The binder covers a surface made of several loops and a short stretch of helix, where tryptophans, prolines and cysteines lie among acidic side chains. This surface belongs to a Knr4/Smi1-like domain-containing protein from Streptosporangiaceae. Nothing here is measured in an experiment: structures and binding effects alike are computed predictions.

Target sequence: MSTPSHDWLDLLRTGSEKILERAYQDNPEDRKYEDRDPQRLGSTGAGEQEIAQAEERLGITLPPSYRLYLQVANGWDIVGYGAGHLASTTAIGWLRDVDPGLTEAWPPGPPVPDEEYFIYGEEQDCCLHLRTEYIPDTLWIGEHDDGVFLLNPHIKTAEGEWEAWFMAPWMPGASRFRSFWDLMQDQYRGS

Starting minibinder, 65 residues: MTVKEKKKALFNELLPIAKEKYKSGELKNRAQVNVWIMKELHLKGFKGLKEHYKENIDEILKILQ

This is the structural model for those sequences.
Amino acid sequence: MSTPSHDWLDLLRTGSEKILERAYQDNPEDRKYEDRDPQRLGSTGAGEQEIAQAEERLGITLPPSYRLYLQVANGWDIVGYGAGHLASTTAIGWLRDVDPGLTEAWPPGPPVPDEEYFIYGEEQDCCLHLRTEYIPDTLWIGEHDDGVFLLNPHIKTAEGEWEAWFMAPWMPGASRFRSFWDLMQDQYRGS
Amino acid sequence: MTVKEKKKALFNELLPIAKEKYKSGELKNRAQVNVWIMKELHLKGFKGLKEHYKENIDEILKILQ
Repeated sequence: MSTPSHDWLDLLRTGSEKILERAYQDNPEDRKYEDRDPQRLGSTGAGEQEIAQAEERLGITLPPSYRLYLQVANGWDIVGYGAGHLASTTAIGWLRDVDPGLTEAWPPGPPVPDEEYFIYGEEQDCCLHLRTEYIPDTLWIGEHDDGVFLLNPHIKTAEGEWEAWFMAPWMPGASRFRSFWDLMQDQYRGS
Repeated sequence: MTVKEKKKALFNELLPIAKEKYKSGELKNRAQVNVWIMKELHLKGFKGLKEHYKENIDEILKILQ
């Protein structure tokens, strides 16, 4: 049982409202259709059985911040600037199974030592500090434009968070965060 | 030359190199060709790579034909 400090509903609603408000500036009529969904932008949160079925199917225990997110919303339609979405518990899967072509997308790179890999924030380089050998065994949880949202079980915090990525060919590579919470804060910070 | 002109010039130099790497098997598919080209531009310090990718994807696809 976690003692969460994360307010997922506030982050998702506030962030998505900012993205939608920019879009509505160009087409105000779209606003009136938004009211059909009581949650507005996503699905009802997953129950314990839905999460447990995903964990059993995947053979793992999901990281705490992602698990808490799923309890709030089992999928979410507005992530980052424009067109991103997060998938439901029934659709998430290992990248090698979900998109095998994408696991073949990166040529092998030189080894990345820990002192370069564990650079987070502005000094992180999207391709020089990326261990491409981790890519096939990342958990695909959604997409945005030509990119994907991934959770990396190879790198975990003491609290059980998995490293979280946004990866795209045009970056090129991945922006890596210590947790799913940190990734999602980034997705809404400058959208 | 402007930064945009320098970026396009390097991109044009990279295309035949990427084609040869594809023919040799070093780059195995379109996705690897794309990533290699974008990585070379990134390592030279060029910005605007998302827009460049979207504007030039069709040209990159042609080297696989």

The binder meets the target mainly through its second and third helices. Residues numbered above 100 are the target's, and all others are the binder's. Each variant is made from, and compared with, the reference: the best design so far, initially the starting one.

Is this binder improved by Q32->D + L49->I? Q32, in helix 2, hydrogen-bonds to the backbone of E104 and rests against A105 and P107, while L49, in helix 3, grazes W170, M171 and P172. It appears not; predicted binding worsens sharply. No reliable pose emerges. Aspartate may be too short and too acidic for a place beside E104, but the two mutations cannot be separated.

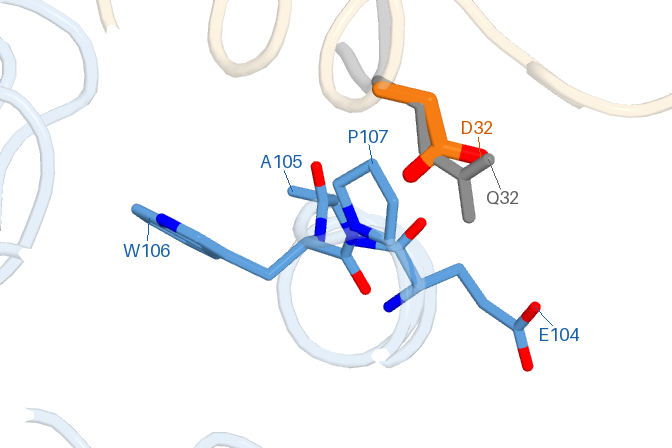
Q32->D is overlaid on the earlier pose near E104, A105 and P107, with the old side chain gray, the new one orange and target residues blue. In every panel, a dashed line is a polar contact in that particular model; the text follows the consensus of the predictions, so the two can differ.

Is Q32->E + H42->K bad news for binding? Q32 again gives up its amide, and H42, in helix 2, hydrogen-bonds to D125 and touches C126, C127 and P172. Yes, the prediction is very bad news. The binder has no dependable placement. Glutamate adds a negative charge near E104 and lysine removes a flat ring, and either could be responsible.

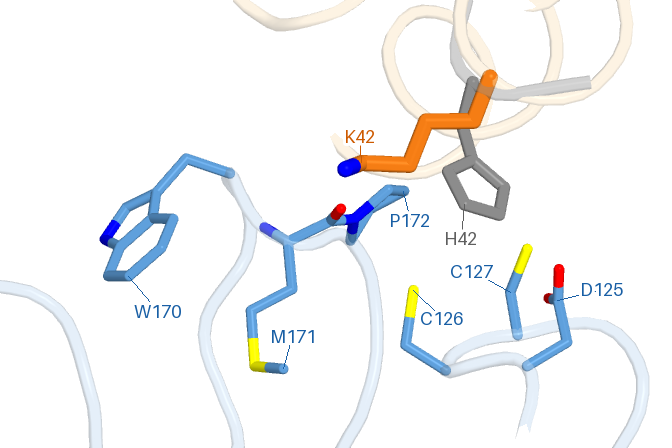
H42->K is overlaid on the earlier pose near D125, C126, C127 and P172.

Is V35->L + L49->F likely to strengthen binding? V35, in helix 2, sits against W106 and P169, and L49 lies at the fringe of the interface. No, it is predicted to weaken it greatly. The modelled complex is too uncertain to read. Both replacements are hydrophobic but larger, so crowding is a possible cause.

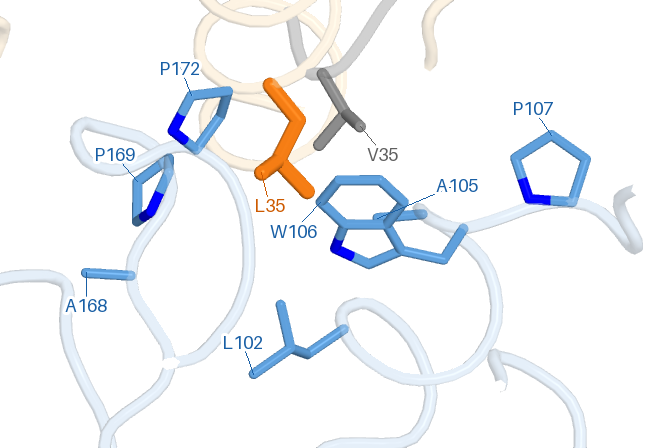
V35->L is shown near W106, P169 and their neighbours.

Does H42->D + L43->N improve the binder? H42 bonds to D125, and its neighbour L43 touches L128. It appears not; computed binding is far worse, with no credible pose. An aspartate facing D125 would invite repulsion, and asparagine removes a hydrophobic side chain, though their separate effects are unknown.

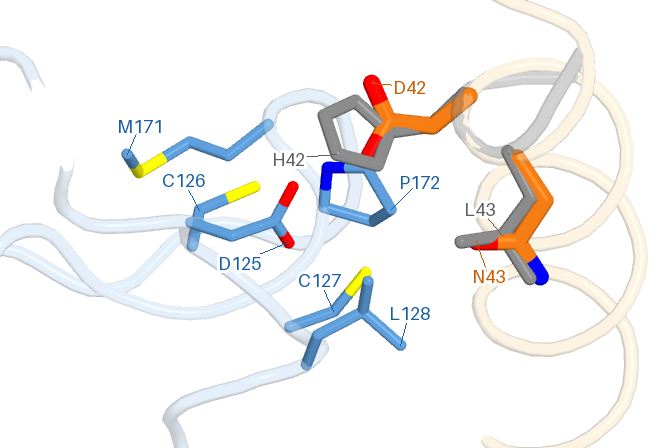
H42->D + L43->N is overlaid on the earlier pose near D125, C127, L128 and P172.

Would H42->Y be bad news? The histidine combines a hydrogen bond to D125 with ring contacts to C126, C127 and P172. No, the prediction is good news, and this variant becomes the reference. Tyrosine keeps the bond and still lies against C127 and P172. Elsewhere, N29 gains a hydrogen bond to the G101 backbone and R30 a salt bridge to D146, while the contacts of A31 with A105, M38 with P172 and L43 with L128 lapse. The longer ring may let the binder settle into a slightly different seat.

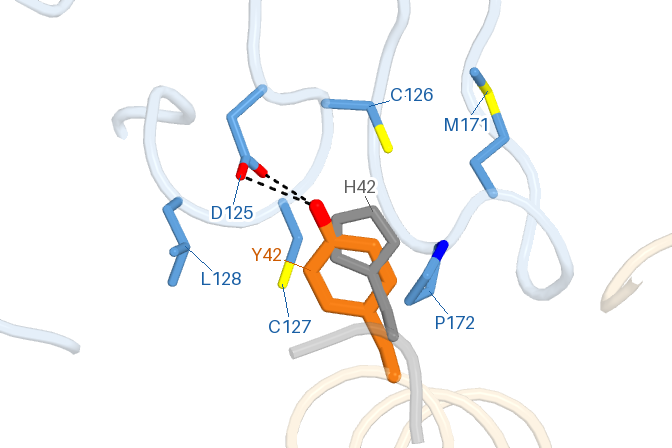
H42->Y is shown near D125, C127 and P172.

Is Y42->L likely to strengthen binding? The newly adopted tyrosine bonds to D125 and covers C127 and P172. No, it probably weakens it a great deal, and the prediction settles on no clear pose. Leucine has neither a ring nor a hydrogen-bond donor, which suggests that hydrophobicity alone is insufficient here.

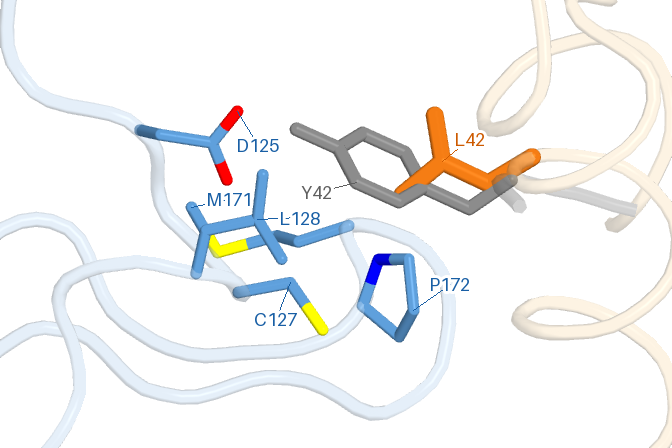
Y42->L is shown near D125, C127 and P172.

Is the binder improved by Y53->W? In the reference, Y53 of helix 3 hydrogen-bonds to D146 and leans on P169 and W170. It appears not; predicted binding worsens. Tryptophan touches the same residues but loses the hydrogen bond. The N29–G101 and R30–D146 links also go, despite new contacts such as N29 with E104. Tyrosine's hydroxyl seems to contribute something that a larger ring cannot replace.

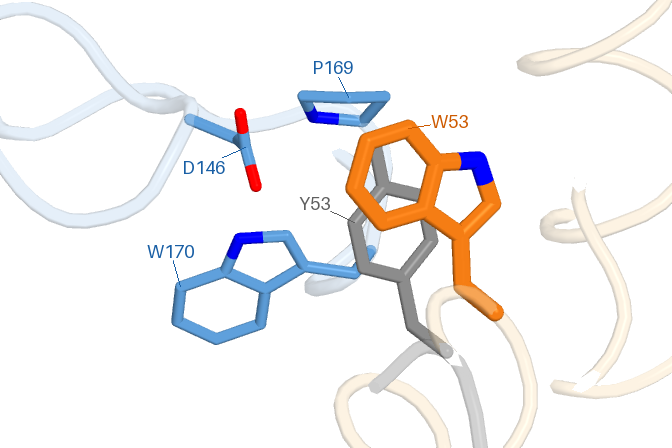
Y53->W is shown near D146, P169 and W170.

May I ask whether Q32->L is bad news? The glutamine bonds to the E104 backbone and touches A105. Yes, it is very bad news in the prediction. Leucine keeps only the A105 contact, and V35 loses its own contact with A105. A bulky, branched side chain that offers no hydrogen bond may sit awkwardly against this part of the target.

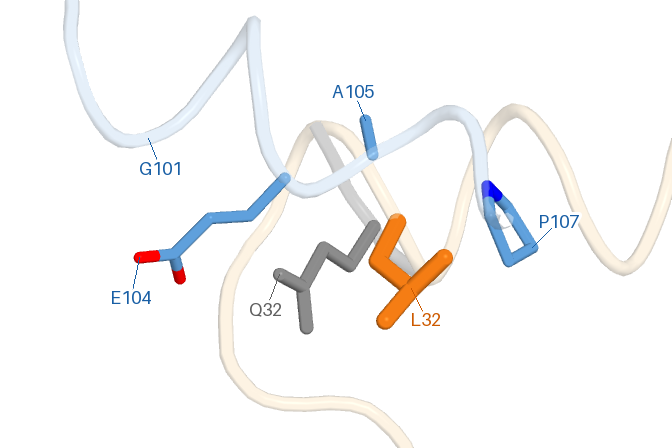
Q32->L is shown near G101, E104, A105 and P107.

Is Y42->W likely to strengthen binding? Tyrosine's ring rests on C127 and P172 while it bonds to D125. No, binding is expected to be much weaker. Tryptophan keeps these contacts and adds C126, and M38 reaches P172, but N29 leaves G101 and A31 leaves L102. The local contacts do not explain the loss; perhaps the wider ring unseats the far end of the helix.

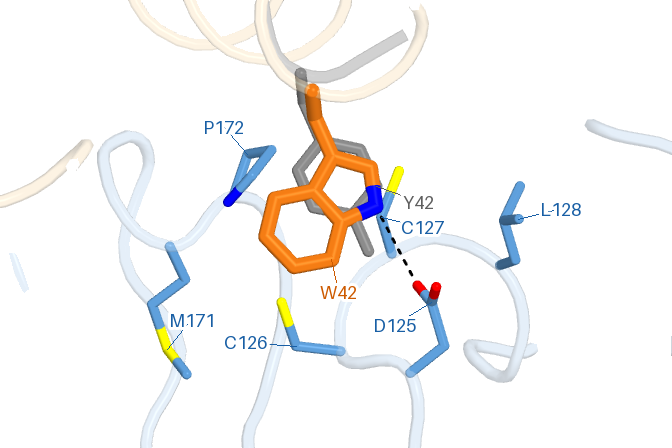
Y42->W is shown near D125, C126, C127 and P172.

Does V35->Q make a better binder? Valine now nestles among A105, W106 and P169. It appears not; modelled binding falls steeply. Of these partners, glutamine touches only W106, and the N29–G101 and R30–D146 links disappear. A long polar side chain probably suits this nonpolar spot less well than compact valine.

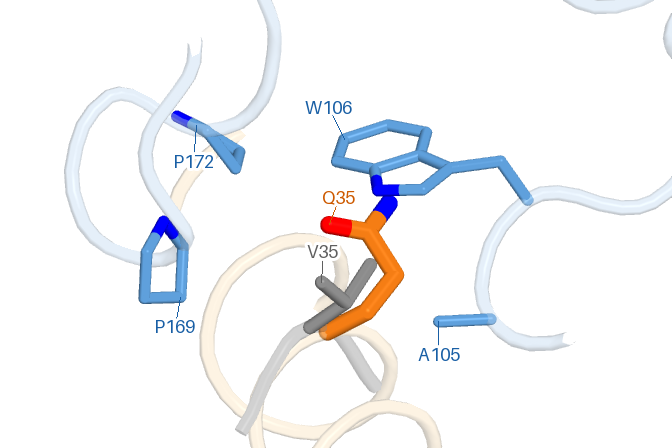
V35->Q is shown near A105, W106 and P169.

Is Y53->E bad news for the binder? Y53 offers its hydroxyl to D146 and its ring to P169 and W170. Yes, the predicted loss is large. Glutamate gives up these interactions and brings a negative charge close to D146. K50 gains a salt bridge to D145, but R30 loses its bridge to D146 and N29 leaves G101. Repulsion and the missing ring probably both count.

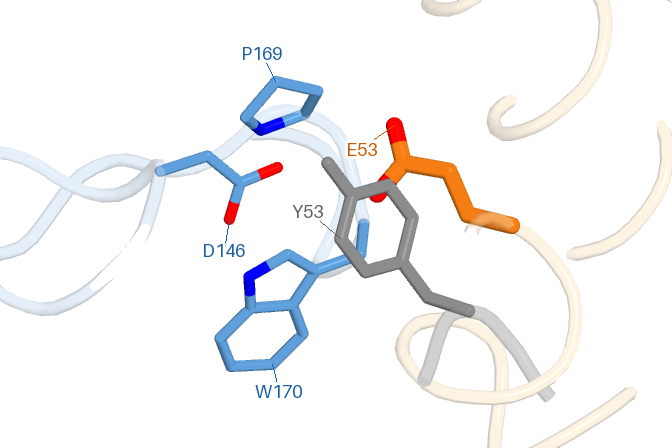
Y53->E is shown near D146, P169 and W170.

Is L49->Y likely to strengthen binding? The leucine only brushes W170 and P172. No, it is predicted to weaken it severely. Tyrosine makes equally faint contact, with W170 and M171, while N29 and A31 lose G101 and L102. Such a marginal contact hardly explains the result, and L49 may matter more for how the binder's own helices fit together.

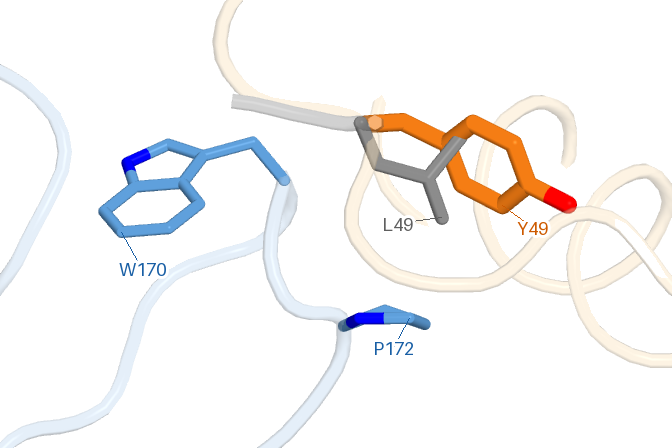
L49->Y is shown near W170 and P172.

Is the binder improved by Y42->K? The tyrosine bridges acidic D125 and nonpolar C127 and P172. It appears not; predicted binding is far worse, and no trustworthy pose is found. Lysine could in principle pair with D125, but an opposite charge seems a poor substitute for a ring of suitable shape.

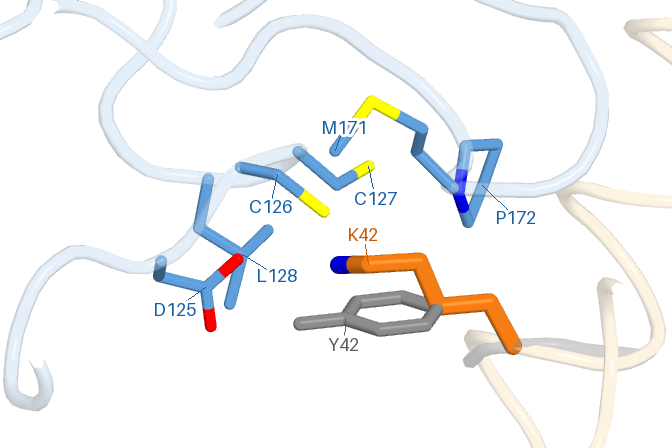
Y42->K is overlaid on the earlier pose near D125, C127 and P172.

Would Y42->P + L49->Y be bad news? Y42 holds D125, C127 and P172, and L49 skims W170 and P172. Yes, the computed outcome is very bad, with the binder's placement unresolved. Proline removes the aromatic ring and can disrupt a helix. However, L49->Y already fares badly alone, so proline's share is unknown.

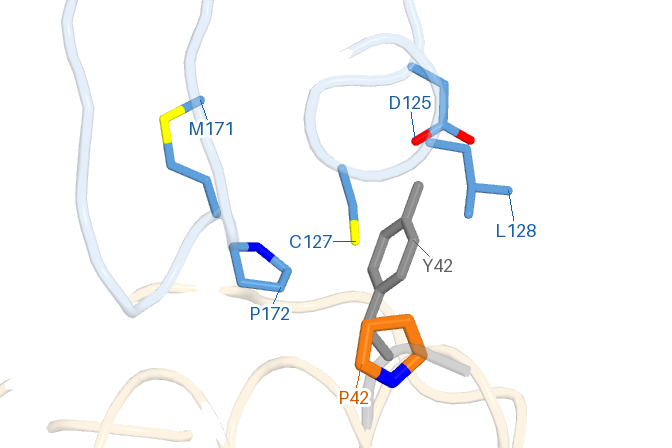
Y42->P is overlaid on the earlier pose near D125, C127 and P172.

Is M38->F + I57->K likely to strengthen binding? M38, in helix 2, touches P169, and I57, in helix 3, just reaches D146. Yes, the prediction says it is likely, and both mutations enter the reference. F38 lies against W170 and P172, while K57 makes no consistent target contact in this model. Y42 picks up C126, and Y53 lets go of P169. Aromatic rings pair well with tryptophan and proline, and lysine suits an acidic neighbourhood, but neither mutation is tested alone.

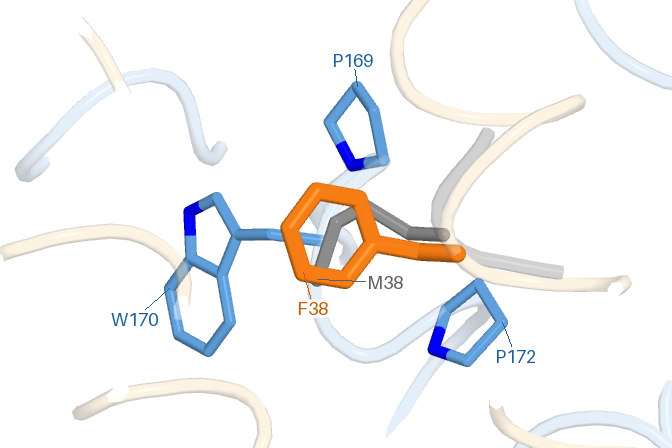
M38->F is shown near P169, W170 and P172.

Is this binder improved by Q32->A + K39->M? Q32 bonds to the E104 backbone and touches A105, and K39, in helix 2, lies along C127. It appears so; predicted binding improves, and the pair is carried forward. A32 keeps the A105 contact, M39 keeps C127, and K50 gains a salt bridge to D145. Methionine may suit the cysteine better than a charged lysine does, and alanine may fit where leucine is too bulky. The credit cannot be divided, but the glutamine's hydrogen bond is evidently dispensable in this combination.

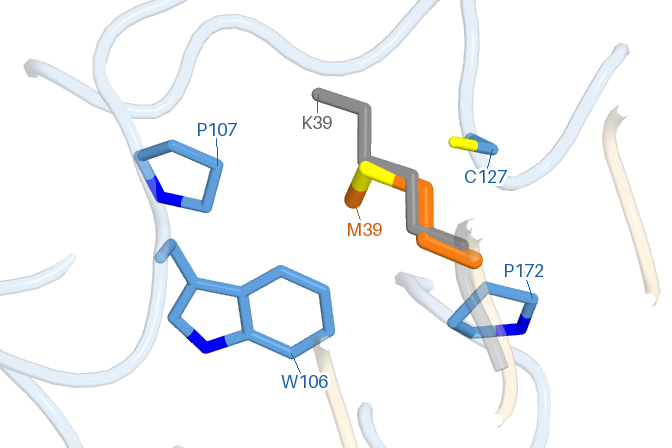
K39->M is shown near W106, P107, C127 and P172.

Is V35->S + F38->Y bad news? V35 touches A105, W106 and P169, and F38 touches W170 and P172. Yes, it is predicted to be very bad news. S35 retains only W106 and Y38 only W170. N34 and Y53 move against P169, but R30 loses its salt bridge to D146. Both mutations put a hydroxyl into a largely nonpolar patch, and either or both may be costly.

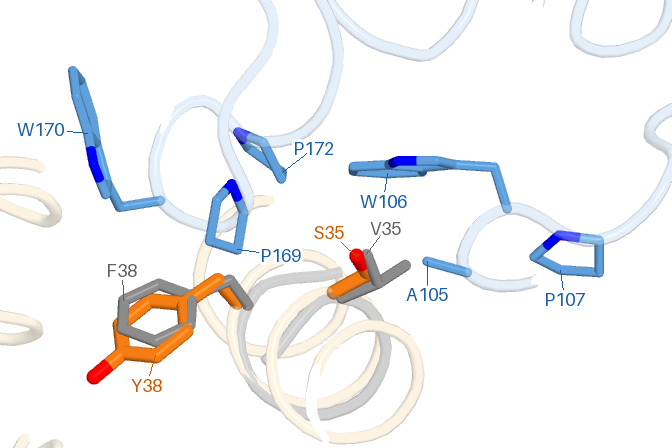
V35->S + F38->Y is shown near A105, W106, P169, W170 and P172.

Is Y42->H, a return to the starting residue, likely to strengthen binding? Y42 still bonds to D125 and rests on C127 and P172. No, it is probably neutral in the prediction, so the reference stays. Histidine keeps the hydrogen bond and the contacts with C127 and P172, while M39 reaches P172 and N34 reaches P169. Tyrosine's earlier advantage apparently depends on the surrounding residues.

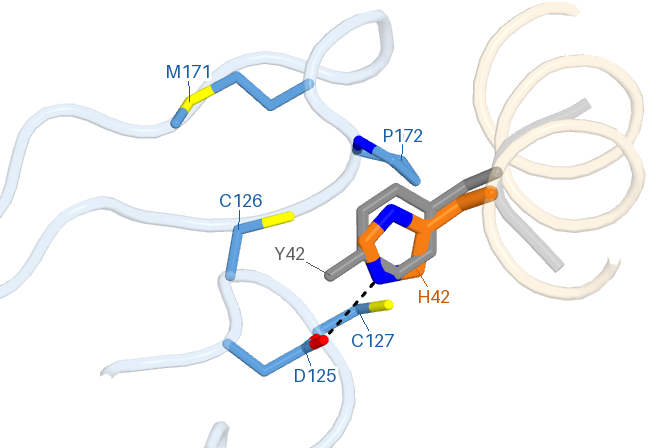
Y42->H is shown near D125, C127 and P172.

The best design overall carries Q32->A + M38->F + K39->M + H42->Y + I57->K. It is predicted to bind far better than the starting design, and its interface is modelled with confidence. In this model K57 does form a salt bridge with D146.

Final sequence: MTVKEKKKALFNELLPIAKEKYKSGELKNRAAVNVWIFMELYLKGFKGLKEHYKENKDEILKILQ

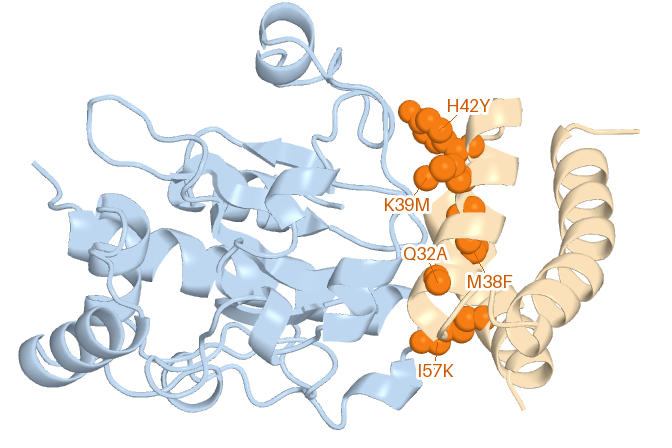
The whole final complex shows the target in pale blue, the binder in pale orange and the side chains that differ from the start as orange spheres.

Against this target, the predictions favor a closely fitted nonpolar centre with polar partners around it. Binder position 42 needs a modest aromatic ring that can hydrogen-bond to D125 while covering C127 and P172; tyrosine and histidine serve, whereas leucine, lysine and tryptophan fare badly. Position 35 does best with compact valine against A105, W106 and P169, and position 53 with tyrosine, bonding to D146 beside W170. Phenylalanine at 38 against W170 and P172, methionine at 39 against C127 and alanine at 32 against A105 are also favored, though each is supported only as part of a pair.

At the edges, the favored design has N29 bonding to the G101 backbone, A31 against L102, and the positive charges of R30, K50 and K57 facing D145 and D146. The predictions argue against acidic side chains near the target's own acids, polar replacements for V35, leucine at 32 and oversized rings at 42 or 53. They also favor leaving L49 in place, however little of the target it touches.